The starting design was a 121-residue nanobody modelled against a bacterial DUF47 family protein. All structures and binding outcomes described here were predicted by computation, and experiments might show otherwise.

Target sequence: MSDKPRPGKDKDLRFIKSAIEDADEVYRLFASELINEQSPGVIELISEGMLLIIEQYDELNQMLDDVALTPTRVLDHNRCLRDLLKLMIKERLSPLGRVAAASIIQVLGNQLRSLMVTKEIRGTEELCVT

Starting design: EVQLVESGGGLVQPGGSLRLSCAASGSILGLGSVAWYRQAPGKGRELVAGIIFDEYTFYADSVKGRFTISRDNAKNTLYLQMNSLRPEDTAVYYCAFRNLPHSLKDSKYYWGQGTLVTVSS

Here is the predicted structure of the unmutated complex.
Amino acid sequence: MSDKPRPGKDKDLRFIKSAIEDADEVYRLFASELINEQSPGVIELISEGMLLIIEQYDELNQMLDDVALTPTRVLDHNRCLRDLLKLMIKERLSPLGRVAAASIIQVLGNQLRSLMVTKEIRGTEELCVT
Amino acid sequence: EVQLVESGGGLVQPGGSLRLSCAASGSILGLGSVAWYRQAPGKGRELVAGIIFDEYTFYADSVKGRFTISRDNAKNTLYLQMNSLRPEDTAVYYCAFRNLPHSLKDSKYYWGQGTLVTVSS
């Protein structure tokens, strides 16, 4: 029996497509926060996160053409990205910023848990925690 | 449409400097991002530096303090000033523009052909 046929390929593709949708939603939330944010420190953090989510969106689309990553790695990455977003949004927020961050976190928690991707930048069980 | 042409790559000794230019044939102003990426042999493409919405800059940790991204809106040109170059900076450098509409599903990504930077003694 060979594992080359990739059992569950259609399931993996659905996970990747769901993660692409999730990354686009995270991008839209970042873009909305960036336009309205006034704190220079928070702006820098949001801008860094925004560029990284754009890059991640592109990487996910490339994975549709070459299913080299497992669904587990994709799920790990999405969870890590969500957790980083929560951490970045919580820091030094105004009262209005805190309400917006809570809304973003709730959306991520409810809709965007289908993709995680693991890289060498984390190697512990508490991935994405510095 | 937008066409991007990189220039300024070449061979340089460690510790040296290079300035990359990216000339655009269409407008890259406004609601979008402009960025430099690089791809070393045998590695994936990585984001080096970017400007979002004409104002917000980002640098990869590996180049922070050594590289500076800038643009000249009158010339429709993006620059990357690379100082204190190291052998690990050796890569093909790509200029990229992405319009950033409400959804990334509607965006277009434009790439240049790349310019080779080699840092070697």

Residues were numbered sequentially along each chain, without an antibody numbering scheme. The binder lay across a helical surface. In CDR2, Ile52, Phe53, Tyr56 and Phe58 covered a mostly hydrophobic patch comprising target Leu34, Ile43, Glu48, Met50 and Leu51. In CDR3, Leu100 and Leu104 rested on target Tyr27 and Ile54, while Ser103 and the Leu104 backbone hydrogen-bonded to target Asp24. Binder Arg98 and Lys105 formed salt bridges with target Asp58 and Glu21, respectively. Each trial modified the best design so far, the incumbent.

## Trial 1

Changing tyrosine 56 to threonine and serine 103 to alanine was predicted to be damaging. Threonine offered less surface for target Leu34 and Ile43, and alanine lacked a hydroxyl for target Asp24. Either loss could have mattered, but the variant could not be placed reliably.

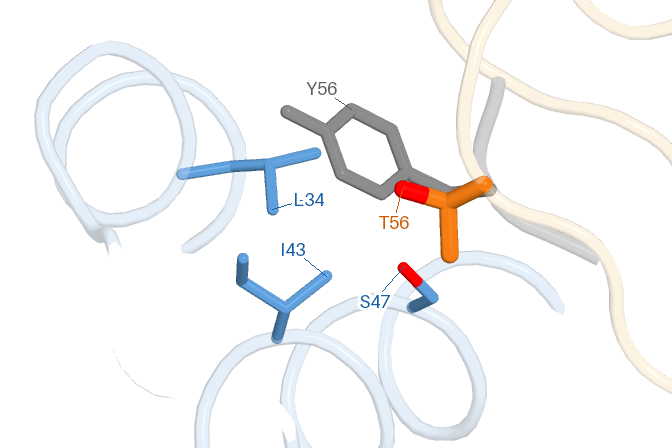
Tyrosine 56 to threonine, with the old side chain gray, the new one orange, and target Leu34, Ile43 and Ser47 blue. Each close-up shows one of several predicted models, with close polar atoms joined by dashes; the text counts only contacts that most of the models share.

## Trial 2

Predicted binding was weaker with phenylalanine 53 to tyrosine, tyrosine 56 to aspartate, phenylalanine 58 to methionine and leucine 100 to serine. The new contacts were uncertain. More polar side chains probably suited the hydrophobic surface of target Leu34, Ile43, Met50 and Ile54 poorly.

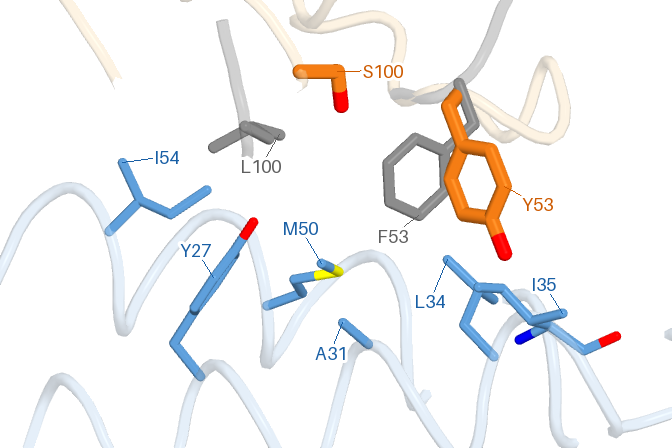
Phenylalanine 53 to tyrosine and leucine 100 to serine, overlaid on the earlier pose near target Tyr27, Leu34, Met50 and Ile54.

## Trial 3

Isoleucine 52 to leucine, leucine 100 to alanine, leucine 104 to proline and tyrosine 109 to phenylalanine together weakened the modelled interaction. No dependable complex emerged. Proline, having no amide hydrogen, may have broken the backbone bond to target Asp24, while alanine offered little to cover target Tyr27 and Ile54.

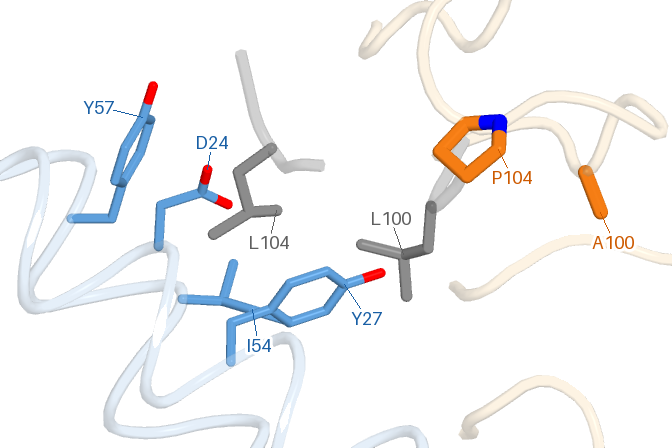
Leucine 104 to proline and leucine 100 to alanine, overlaid on the earlier pose near target Asp24, Tyr27 and Ile54.

## Trial 4

Substituting tyrosine 56 to leucine, leucine 100 to isoleucine and tyrosine 109 to tryptophan was predicted to be harmful. The variant's orientation was unresolved. All three replacements were hydrophobic, suggesting that shape also mattered, whether against target Leu34, Ile43 and Ile54 or beside target Asp58, which binder Tyr109 had only grazed.

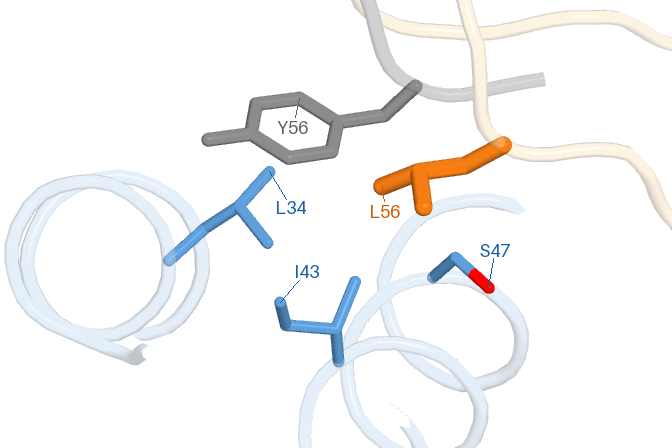
Tyrosine 56 to leucine beside target Leu34, Ile43 and Ser47.

## Trial 5

The modelled interaction became weaker with phenylalanine 53 to serine, leucine 100 to histidine, serine 103 to isoleucine and leucine 104 to isoleucine. New contacts could not be assigned. Plausible costs included poorer packing on target Met50 and Ile54 and loss of the serine's hydrogen bond to target Asp24.

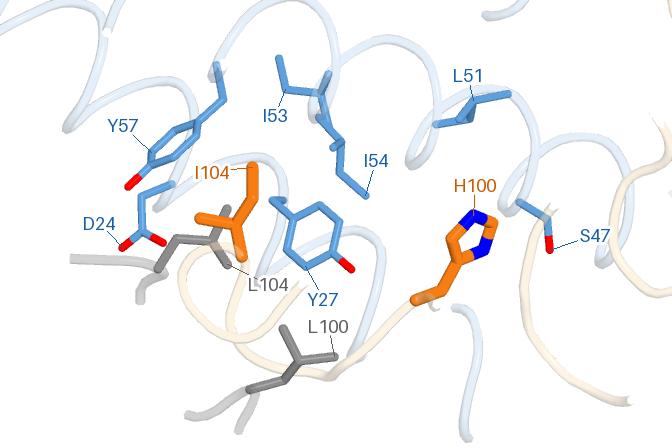
Leucine 104 to isoleucine and leucine 100 to histidine near target Tyr27, Ile54 and Tyr57.

## Trial 6

Leucine 104 to threonine with tyrosine 109 to arginine was predicted to be damaging. The leucine had nestled among target Asp24, Tyr27, Ile54 and Tyr57, a site that the smaller, polar threonine probably filled poorly. The model was too uncertain to show whether arginine reached target Asp58.

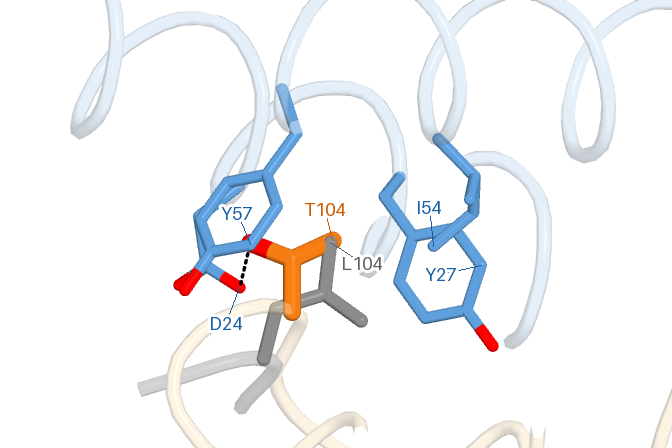
Leucine 104 to threonine among target Asp24, Tyr27, Ile54 and Tyr57.

## Trial 7

Phenylalanine 53 to methionine, tyrosine 56 to phenylalanine, serine 103 to asparagine and lysine 105 to leucine gave weaker predicted binding. Leucine could not preserve the salt bridge to target Glu21, and packing around target Leu34 may also have suffered. Without a reliable structure, the cause remained open.

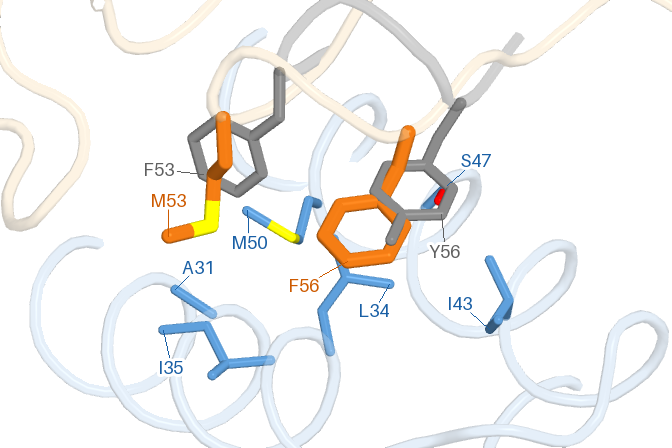
Tyrosine 56 to phenylalanine and phenylalanine 53 to methionine near target Leu34, Ile43 and Met50.

## Trial 8

Isoleucine 52 to leucine, phenylalanine 58 to arginine and histidine 102 to glycine were together predicted to be advantageous, and this variant became the incumbent. Binder Leu52 retained contact with target Met50 and Leu51 and added Ser47. Arg58 preserved the ring's packing on target Glu48 and Leu51, reached target Leu52, and formed a salt bridge with Glu48. Its long, positively tipped side chain appeared suited to this border between hydrophobic and acidic surface.

Gly102 largely gave up the histidine's contact with target Arg28. Elsewhere, binder Glu46 paired with target Arg73, Leu47 met target Glu55, and Tyr109 hydrogen-bonded to target Asp58, while Leu100 lost its backbone bond to target Tyr27. No substitution could be credited individually.

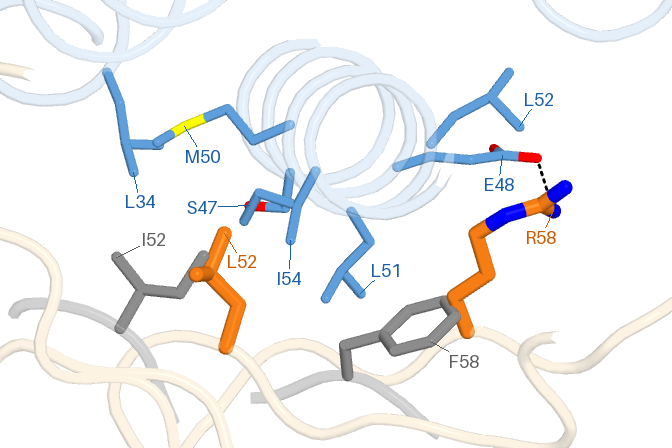
Isoleucine 52 to leucine and phenylalanine 58 to arginine near target Ser47, Glu48, Met50 and Leu51.

## Trial 9

With arginine 58 to leucine and lysine 105 to arginine, predicted binding was weaker. Leucine could not maintain the salt bridge to target Glu48, a plausible cost. Arginine conserved the charge that had paired with target Glu21, but its contacts were unknown because the binder's placement was uncertain.

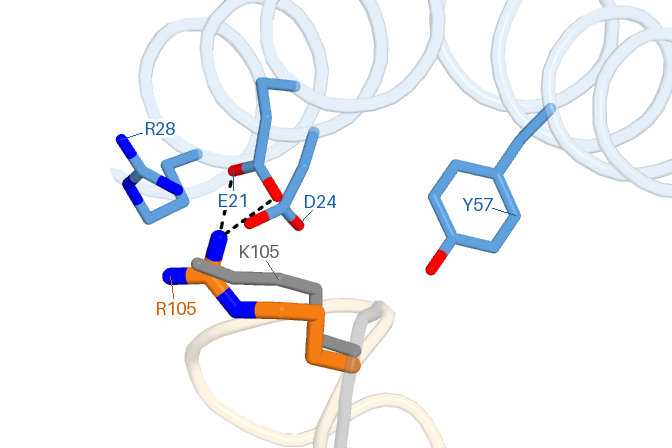
Lysine 105 to arginine near target Glu21, Asp24 and Arg28.

## Trial 10

Phenylalanine 53 to asparagine, arginine 58 to leucine and lysine 105 to arginine made the modelled interaction much weaker. Only the asparagine distinguished this variant from the preceding one. Although no trustworthy structure resulted, the larger decline suggested that the phenylalanine's packing on target Met50 was valuable.

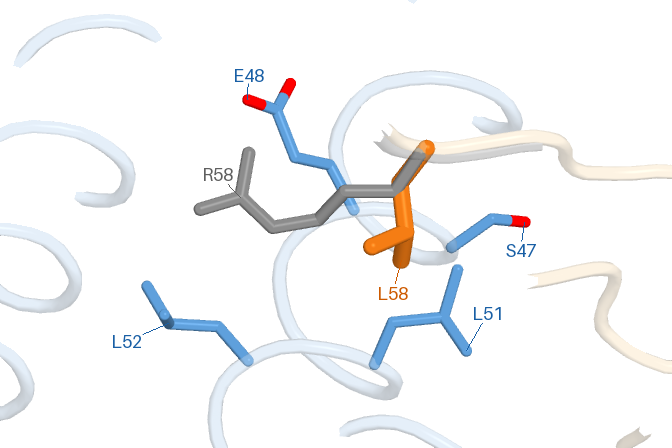
Arginine 58 to leucine, overlaid on the earlier pose near target Glu48, Leu51 and Leu52.

## Trial 11

Changing leucine 100 to phenylalanine and leucine 104 to valine was predicted to be harmful. Both leucines had lain against target Tyr27 and Ile54. The new geometry was unresolved, but enlarging one side chain while shortening the other may have spoiled their shared fit.

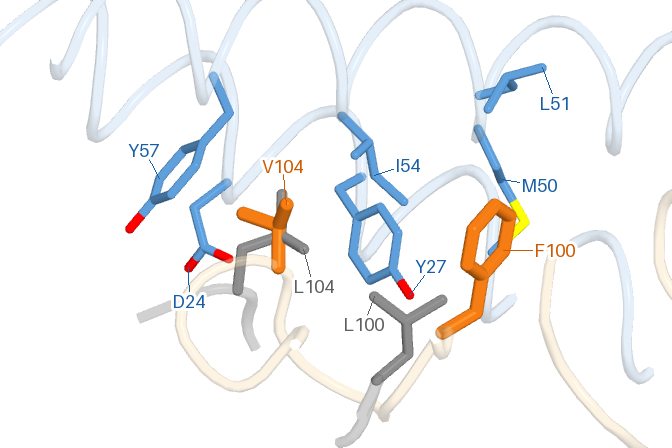
Leucine 104 to valine and leucine 100 to phenylalanine near target Tyr27, Ile54 and Tyr57.

## Trial 12

Tyrosine 56 to leucine, leucine 100 to tryptophan and leucine 104 to alanine gave far weaker predicted binding. No clear arrangement emerged. Alanine probably left a gap beside target Tyr57, tryptophan may have crowded target Ile54, and leucine may have covered target Ile43 and Ser47 less well than tyrosine.

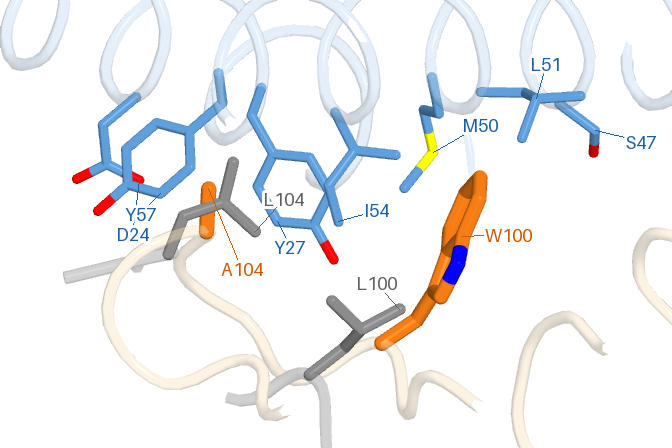
Leucine 104 to alanine and leucine 100 to tryptophan near target Tyr27, Ile54 and Tyr57.

## Trial 13

Leucine 31 to phenylalanine, serine 33 to valine, valine 34 to methionine and lysine 105 to arginine strengthened the modelled interaction, and all were carried forward. In CDR1, Phe31 reached target Met50, whereas leucine had made no stable contact. Val33 settled against target Leu51, which serine had only brushed. Binder position 34 had no persistent target contact before or after.

Arg105 exchanged the lysine's salt bridge to target Glu21 for one to Asp24 and added a backbone hydrogen bond with target Tyr57, although it remained near the like-charged target Arg28. Binder Glu46 lost its pairing with target Arg73. Broader hydrophobic coverage may have contributed to the gain, but the substitutions were not separated, and Arg105 had also appeared in two rejected variants.

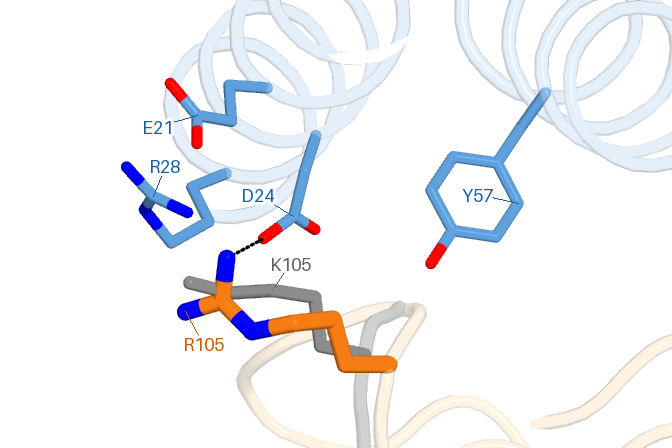
Lysine 105 to arginine among target Glu21, Asp24, Arg28 and Tyr57.

## Trial 14

Leucine 104 to lysine with tyrosine 109 to asparagine was predicted to be severely damaging. The complex was poorly defined. Lysine would have brought a charge among target Tyr27, Ile54 and Tyr57, and the shorter asparagine may have failed to reproduce the tyrosine's hydrogen bond to target Asp58.

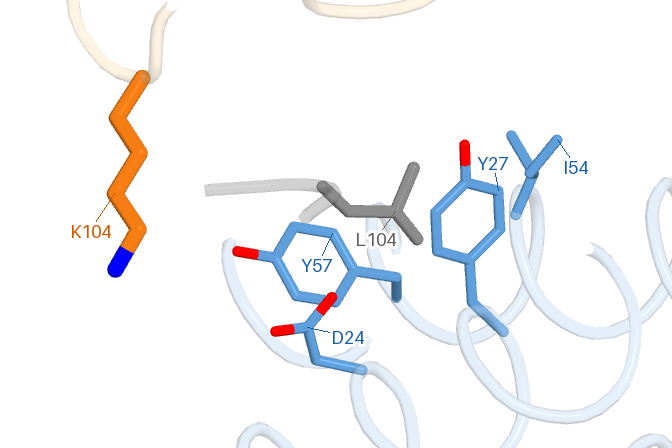
Leucine 104 to lysine, overlaid on the earlier pose near target Tyr27, Ile54 and Tyr57.

## Trial 15

After tyrosine 56 to phenylalanine, arginine 98 to histidine, leucine 100 to tyrosine and leucine 104 to arginine, predicted binding was much weaker. In the incumbent, Tyr56 hydrogen-bonded to target Glu48, and phenylalanine lacked its hydroxyl. The salt bridge from Arg98 to target Asp58 was probably lost, and a charge again replaced the well-packed Leu104. No reliable structure was available to distinguish these explanations.

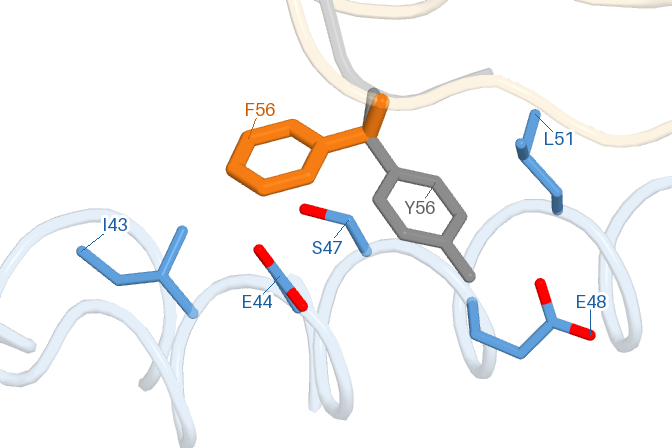
Tyrosine 56 to phenylalanine, overlaid on the earlier pose near target Glu44, Ser47, Glu48 and Leu51.

## Trial 16

Valine 33 to leucine with arginine 98 to isoleucine was predicted to be helpful, and the variant replaced the incumbent. Leu33 kept the contact with target Leu51. Ile98 made no lasting target contact, giving up the arginine's packing on target Ile54 and salt bridge to Asp58. Instead, binder framework Arg45 paired with target Asp58 and lay against Gln62.

Binder Leu100 also lost its packing on target Tyr27, and Tyr109 its hydrogen bond to target Asp58. The new framework contacts may have compensated, but they did not clearly explain the net gain.

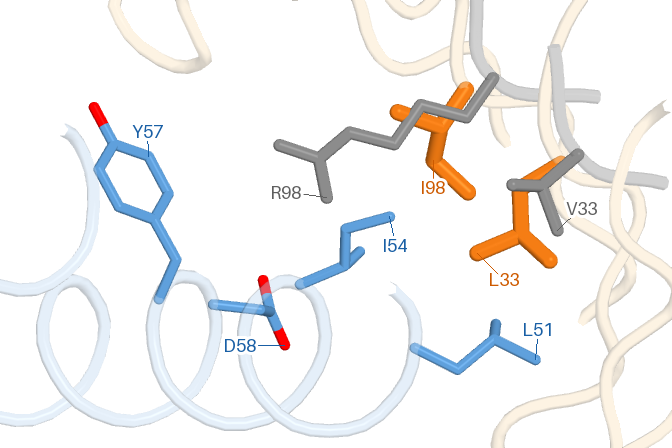
Valine 33 to leucine and arginine 98 to isoleucine near target Leu51, Ile54 and Asp58.

## Trial 17

Phenylalanine 53 to isoleucine, tyrosine 56 to leucine, serine 103 to lysine and arginine 105 to histidine greatly weakened the modelled interaction. The variant could not be positioned with confidence. It lacked the aromatic rings that had covered target Leu34, Met50 and the surface around Glu48, and probably lost both side-chain bonds to target Asp24.

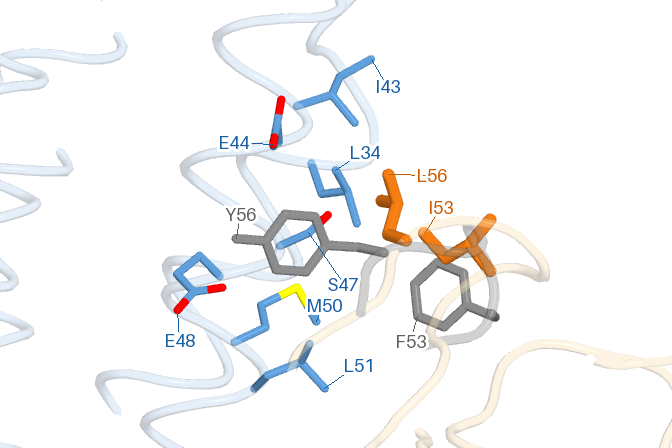
Tyrosine 56 to leucine and phenylalanine 53 to isoleucine near target Leu34, Glu48 and Met50.

## Resulting design

The best design came from trial 16, and its predicted binding was far stronger than that of the start, with a confidently modelled interface. It differed from the start by Phe31, Leu33, Met34, Leu52, Arg58, Ile98, Gly102 and Arg105.

Final sequence: EVQLVESGGGLVQPGGSLRLSCAASGSILGFGLMAWYRQAPGKGRELVAGILFDEYTRYADSVKGRFTISRDNAKNTLYLQMNSLRPEDTAVYYCAFINLPGSLRDSKYYWGQGTLVTVSS

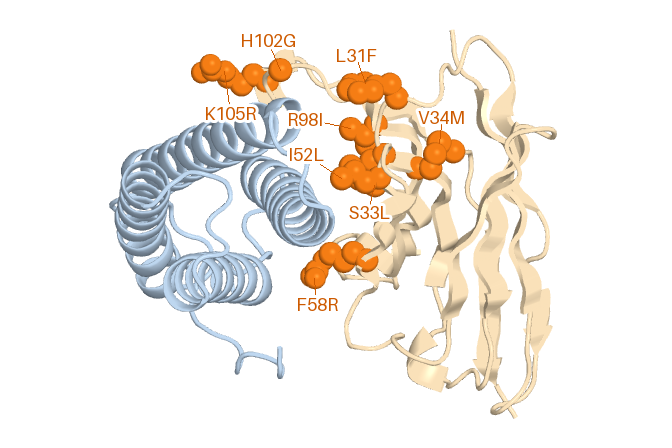
The final complex, with the target pale blue, the binder pale orange and side chains differing from the start as orange spheres.

The predictions favored a closely fitted hydrophobic centre: binder Leu33 and Leu52 on target Leu51, Phe53 on target Leu34 and Met50, Leu100 on target Ile54, and Leu104 among target Tyr27, Ile54 and Tyr57. Around it, they favored hydrogen-bond donors and positive charges facing acidic residues. Binder Tyr56 bonded to target Glu48, Arg58 to target Glu48 and Glu55, Arg45 to target Asp58, and Ser103, Arg105 and the Leu104 backbone to target Asp24. In the final model, binder Glu46 also paired with target Arg73.

Every variant that altered binder Phe53, Tyr56, Leu100, Ser103 or Leu104, or removed Arg58, had weaker predicted binding, although each carried several substitutions. On that evidence, the predictions favored keeping phenylalanine at 53, a ring with a hydroxyl at 56, a long cationic side chain at 58, a small hydrogen-bond donor at 103, and leucines at 100 and 104. They argued against reshaping those leucines, and especially against placing a positive charge at 104.